Shaping a minibinder against a sigma-24 subunit

A tryptophan, with its broad aromatic ring, marks one end of the binding site on our target, an ECF-subfamily sigma-24 subunit of RNA polymerase from Actinomycetes. The binder has 74 residues and three helices. Every verdict on binding comes from a prediction about the interface, and the structures too are computed rather than measured.

Target sequence: MTPEHTAEFRGALRQAADDLLAYFERRVSIRDDAADLLGETMLQAWRRAGDLPPTAERRRMWLFTIAANVLGNHRRSARRRTALAGRVRQQLATSNEPDHAEADAVRDAVLRLGSAQRDLVLLVHWDGFSIVEAAEILGLNPSTARGRYAAARDALRTALSPTAAST

Starting binder: VGHYLIAFFEIPLRKKRFFERTSKSKKSKKRNAEFLDILKDVFTLVYRLRLRRFLAGGLESEDDRQRRRYRRSL

This is the structural model for those sequences.
Amino acid sequence: MTPEHTAEFRGALRQAADDLLAYFERRVSIRDDAADLLGETMLQAWRRAGDLPPTAERRRMWLFTIAANVLGNHRRSARRRTALAGRVRQQLATSNEPDHAEADAVRDAVLRLGSAQRDLVLLVHWDGFSIVEAAEILGLNPSTARGRYAAARDALRTALSPTAAST
Amino acid sequence: VGHYLIAFFEIPLRKKRFFERTSKSKKSKKRNAEFLDILKDVFTLVYRLRLRRFLAGGLESEDDRQRRRYRRSL
Repeated sequence: MTPEHTAEFRGALRQAADDLLAYFERRVSIRDDAADLLGETMLQAWRRAGDLPPTAERRRMWLFTIAANVLGNHRRSARRRTALAGRVRQQLATSNEPDHAEADAVRDAVLRLGSAQRDLVLLVHWDGFSIVEAAEILGLNPSTARGRYAAARDALRTALSPTAAST
Repeated sequence: VGHYLIAFFEIPLRKKRFFERTSKSKKSKKRNAEFLDILKDVFTLVYRLRLRRFLAGGLESEDDRQRRRYRRSL
């Protein structure tokens, strides 16, 4: 690989890495796993460095597609290891501050979504992708992604309704 | 922020030891060294960005702000 291509690859990672770390943080229960997954994403991208797209927007999409694959592999491995081990304890690191109480309700409702709906909602609203872009990252047909997103929004509206949130 | 400091040092070291066990050619060793340099550079960048945001007094995370914004959009 030429020095110029290596510099472009490094630049693409520098531009996306903080967002990739946040992407993993939202999707894993153990925080140190997020840093490991970022490192693995960078390694897989390096092995495919010849496929680096020509524009910043496409490079970001390409890196997130790799990250989604890395996460999928991680989830399959973790599920295999813990399939009969019982419930994974989740720590909700929330405070009782008034500003965070409503945000905690949203987080809890999103976590209760099925993983396919949750990943799509997170890509659109936390990672900042359009529904079409999120579909590409997840390997979905755009019409499937739109329907899944609409169903997820409806489920969240019901779960976050004042009459439904009495628990 | 500080909780990533140890991970960011350890991950490049694990990759280096793995490459040393598996690398067989001068071309492979050079390519692995290039990657390790990139890995360290990018982790250092991310750590500095996270530390700067923390020290700037941003107690509310981007995730918390996005959750509030999403709630209002419903």

Binder helices 1 and 2 cover the region that runs up to target Trp46, while helix 3 lies beside a second tryptophan, target Trp126. Each design mutates the best design so far, and its mutations are carried forward only if predicted binding improves.

We begin with R14L and R50Y. Binder Arg14 forms a salt bridge with target Asp36, while binder Arg50 bridges target Asp18 and Glu25 and rests on Leu21. The pair is a predicted loss for binding. Neither new side chain keeps a steady contact, probably because uncharged groups cannot replace arginine against this acidic surface.

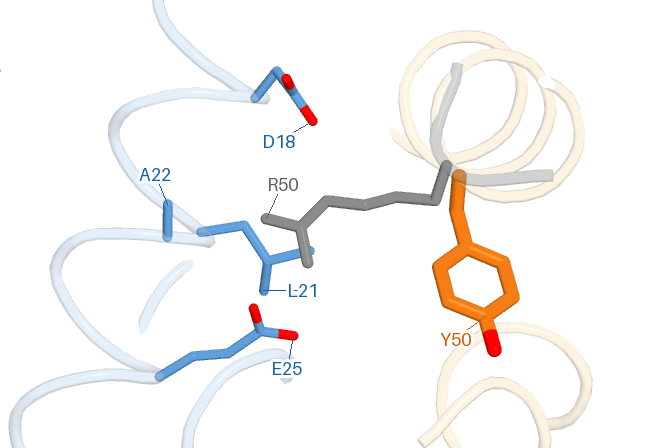
R50Y beside target Asp18, Leu21 and Glu25, with the old side chain gray, the new one orange and target residues blue. Here and below, any dashes link polar atoms that lie close in one sampled model; the description keeps to bonds found in a majority of the models.

Next come A7R and K40Y. Binder Ala7 grazes target Ala35, and Lys40 has no lasting contact. The prediction here is that binding is flat. Arg7 reaches target Asp32, but binder Tyr4 loses some packing, which may cancel any benefit. Tyr40 remains unengaged.

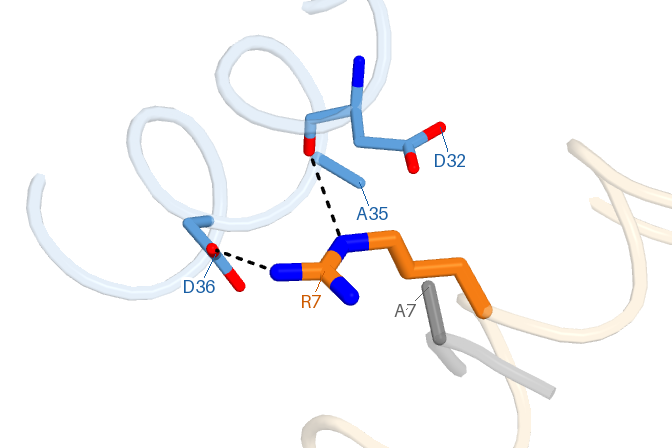
A7R with target Asp32, Ala35 and Asp36.

R31E replaces an arginine hydrogen-bonded to the backbone of target Trp46, and Y70F trims a ring lying against target His125, Trp126 and Leu156. This mutant is expected to bind about as well as the best design so far. Glu31 only brushes the target, while Phe70 keeps the ring's contacts and adds target Val121. The hydroxyl appears dispensable.

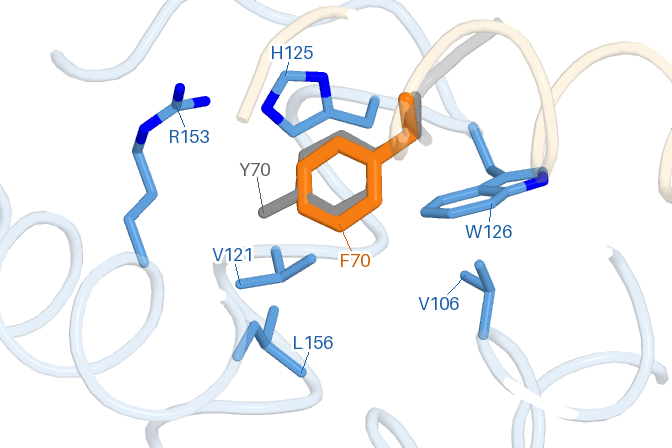
Y70F among target Val121, His125, Trp126 and Leu156.

Consider V46K with R53N, both in helix 2. Binder Val46 sits against target Ala17 and Asp18, and Arg53 pairs with that same aspartate. Predicted binding deteriorates sharply, and the binder cannot be placed reliably. Lysine may be too long and polar for the valine's space, though losing the salt bridge could also matter.

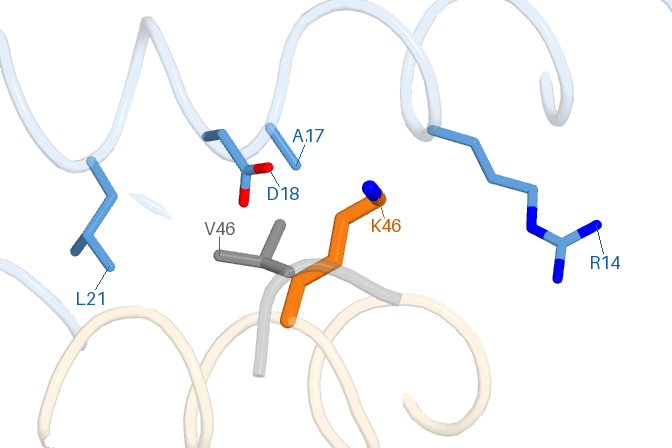
V46K near target Arg14, Ala17, Asp18 and Leu21.

Another design combines I38Y and L74D. Binder Ile38 nestles among target Phe9, Arg10 and Trp46, while the terminal Leu74 touches target Leu156 and Arg157. The computed consequence for complex formation is a large loss. There is no trustworthy structure to inspect, but crowding at position 38 and a charge in place of leucine are both plausible causes.

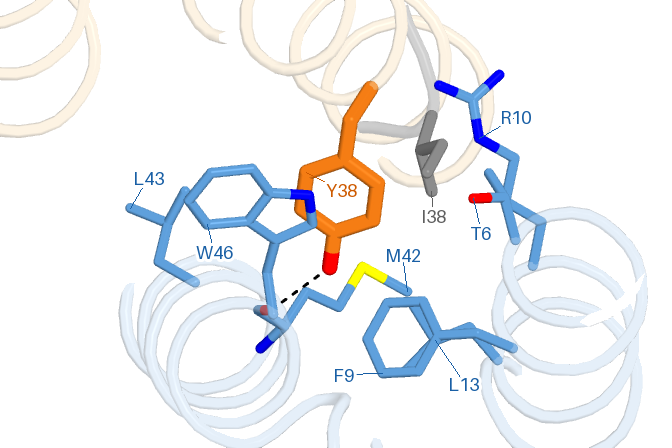
I38Y among target Phe9, Arg10, Met42 and Trp46.

Now take H3G and I38F. Binder His3 skims target Arg31 and Asp32, and Ile38 occupies its niche beside target Trp46. Together they are a large predicted loss for binding, with no dependable arrangement of the complex. Phenylalanine is hydrophobic, so its shape may be the problem, although glycine could also loosen helix 1.

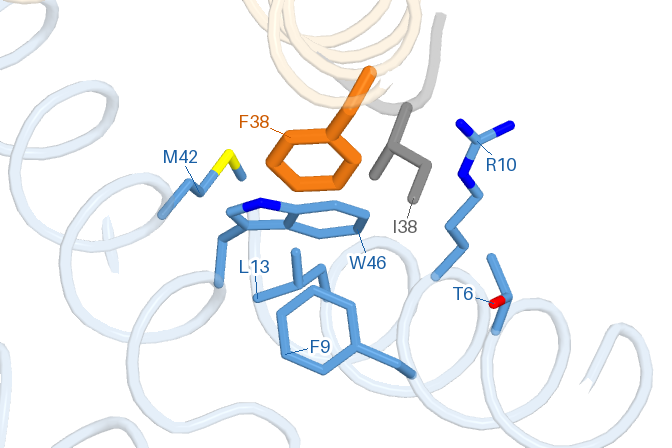
I38F among target Phe9, Arg10, Leu13 and Trp46.

K15W changes the salt-bridge partner of target Glu40. It comes with R67M, at an arginine touching target Ala103, Val106, Trp126 and the like-charged Arg107. The computed call is that binding stays level. Trp15 finds target Leu43, and Met67 preserves the arginine's packing without its charge or hydrogen bond. Nonpolar contact and reduced repulsion may balance the lost polar bonds.

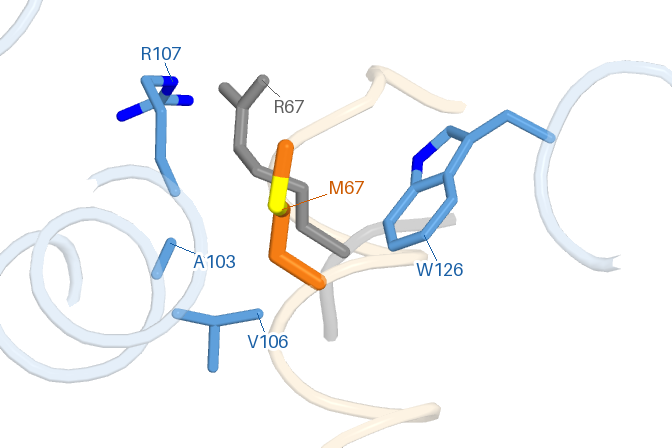
R67M with target Ala103, Val106, Arg107 and Trp126.

H3T and V42D alter the peripheral histidine and a valine that meets target Leu13 and Met42. This mutant is predicted to bind far less avidly than the best design so far. No reliable complex emerges. The likelier cause is Asp42, since burying a carboxylate against nonpolar side chains is costly, but the two mutations are not tested separately.

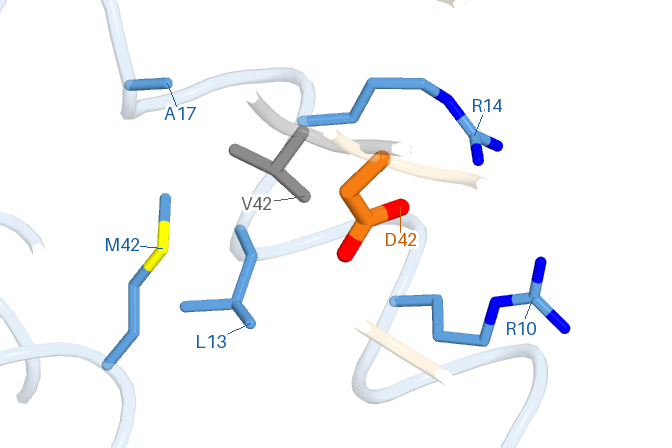
V42D near target Leu13, Ala17 and Met42.

In the pairing of I38Y with R50H, the old residues are the isoleucine beside target Trp46 and the arginine spanning target Asp18 and Glu25. Modelled binding deteriorates greatly, leaving the binder's placement uncertain. Every design with an aromatic at position 38 has fared badly, whatever the accompanying mutation, which suggests that the niche cannot accommodate a ring.

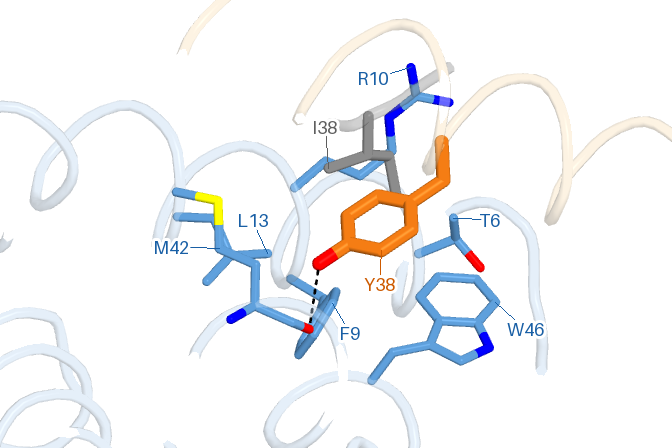
I38Y with target Thr6, Phe9, Arg10 and Trp46.

D37E and R71K both conserve charge. Binder Asp37 pairs with target Arg10, while Arg71 pairs with target Glu102 and lies along Val106 and Leu160. The predicted consequence for complex formation is little difference. Glu37 makes only glancing contact, and Lys71 retains the packing without the salt bridge. Neither bridge seems essential, perhaps because water competes for these charges.

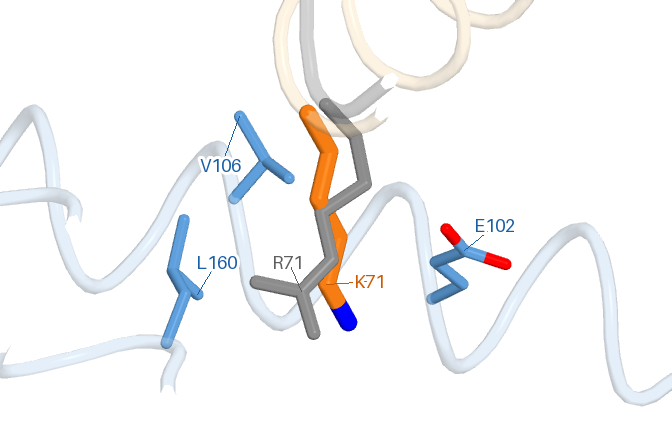
R71K beside target Glu102, Val106 and Leu160.

Turn to A7L with Y70F. Binder Ala7 scarcely reaches target Ala35, and Tyr70 lies against target His125, Trp126 and Leu156. The combination is a predicted gain for binding, and both mutations are carried forward. Leu7 settles onto target Asp32 and Ala35, while Phe70 adds target Val106 and Val121. Fuller nonpolar packing is the likely reason. Y70F brought no gain alongside R31E, which points toward leucine without isolating its effect.

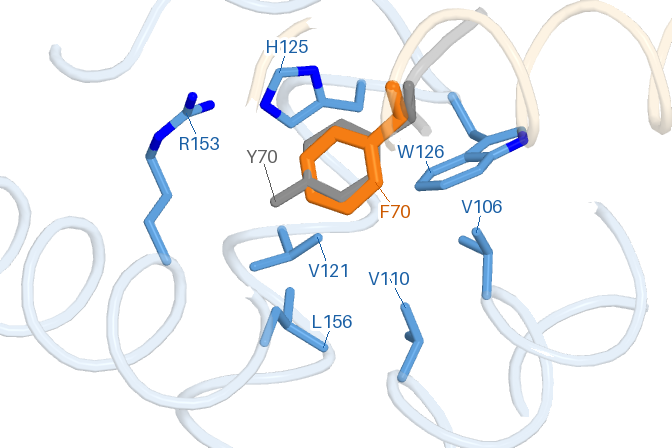
Y70F among target Val106, Val121, His125, Trp126 and Leu156.

On this new background come D37R and Q66N. Binder Asp37 pairs with target Arg10, and Gln66 leans on target Trp126. The prediction is that binding is essentially flat. Arg37 has no steady partner, while the shorter Asn66 still reaches the tryptophan. Tolerance of a charge reversal strengthens the inference that position 37 contributes little.

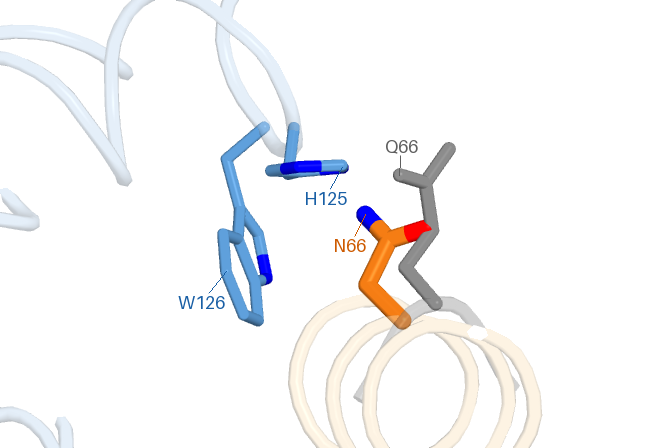
Q66N beside target His125 and Trp126.

L45Q replaces a leucine lying along target Arg14, and R67A shortens the arginine touching target Ala103, Val106, Arg107 and Trp126. This mutant is expected to bind more avidly than the best design so far, and it takes that design's place. Gln45 keeps the packing and adds a hydrogen bond to the backbone of target Arg14. Ala67 still meets target Ala103 and Val106, and binder Asp64 now pairs with target Arg107. Methionine also removed the charge at position 67, in a design that showed no gain, so the benefit may come from alanine's small size, the glutamine's hydrogen bond, or both.

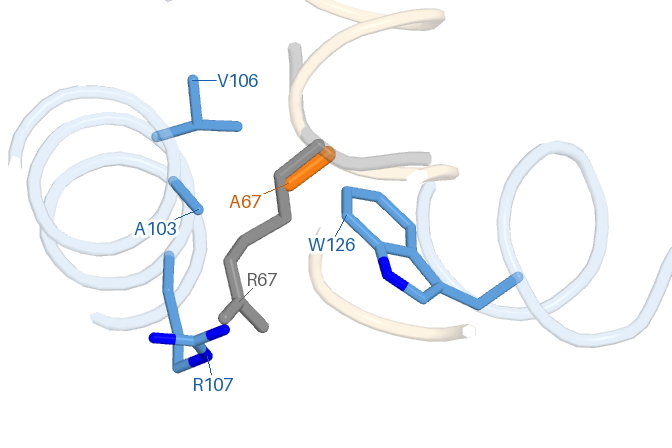
R67A with target Ala103, Val106, Arg107 and Trp126.

D37E and Q66K revisit the partners of target Arg10 and Trp126, respectively. Predicted binding remains comparable. Glu37 again gives up the salt bridge. Lys66 hydrogen-bonds to the backbone of target Trp126 but approaches target Arg26, so repulsion may offset the new bond.

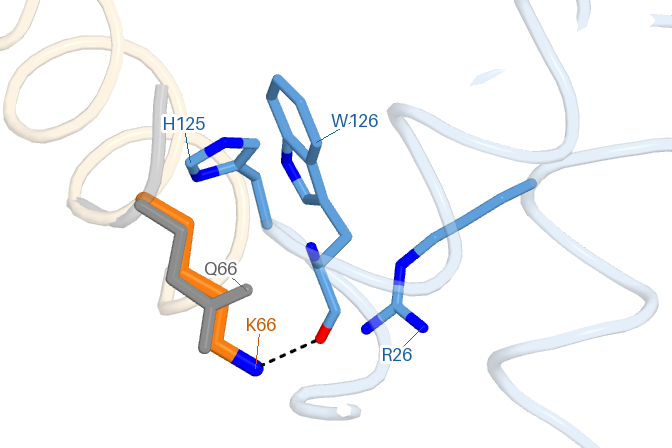
Q66K near target Arg26, His125 and Trp126.

Now consider R31G and L74E. Binder Arg31 packs against and hydrogen-bonds to target Trp46, while Leu74 rests on target Arg153 and Leu156. The computed consequence for the complex is a large loss. Gly31 hardly reaches the tryptophan, and Glu74 trades packing for a salt bridge with target Arg157. Since the R31E design tolerated weaker contact at position 31, the likelier causes are glycine destabilizing helix 2 or the loss of leucine's nonpolar surface.

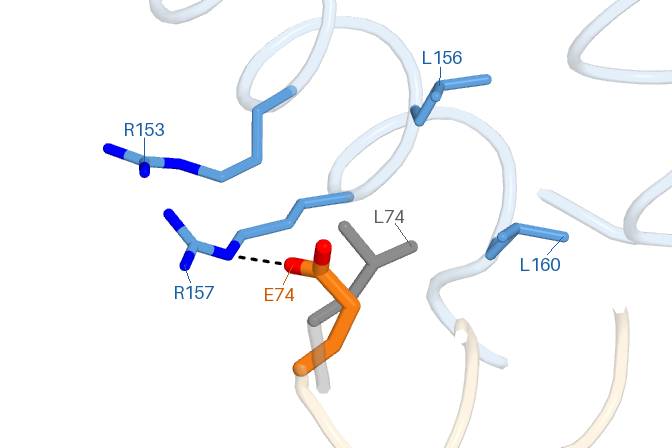
L74E among target Arg153, Leu156, Arg157 and Leu160.

The best design overall carries A7L, L45Q, R67A and Y70F. It is predicted to bind far better than the starting binder, and its interface is modelled with confidence.

Final binder: VGHYLILFFEIPLRKKRFFERTSKSKKSKKRNAEFLDILKDVFTQVYRLRLRRFLAGGLESEDDRQARRFRRSL

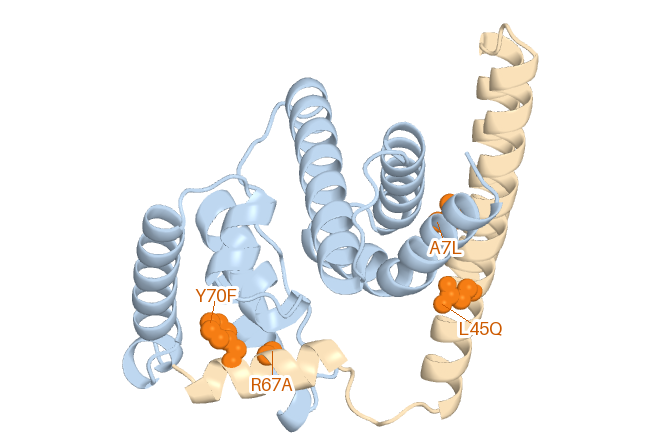
The whole final complex, with the target pale blue, the binder pale orange and the side chains that differ from the start shown as orange spheres.

For this target, the predictions favor compact, branched hydrophobic side chains along binder helix 2, at Ile38, Val42 and Val46. They also favor keeping binder Arg14, Arg50 and Arg53 opposite the target's acidic residues. Around this core they favor leucine at binder positions 7 and 74, glutamine at 45, a small residue at 67 and phenylalanine at 70, while positions 37 and 66 look permissive. Because the mutations come in pairs, each individual preference is an inference. The changes to avoid, according to the predictions, are aromatic rings at 38, charges at 42 or 46, acidic residues at 74 and possibly glycine within the helices.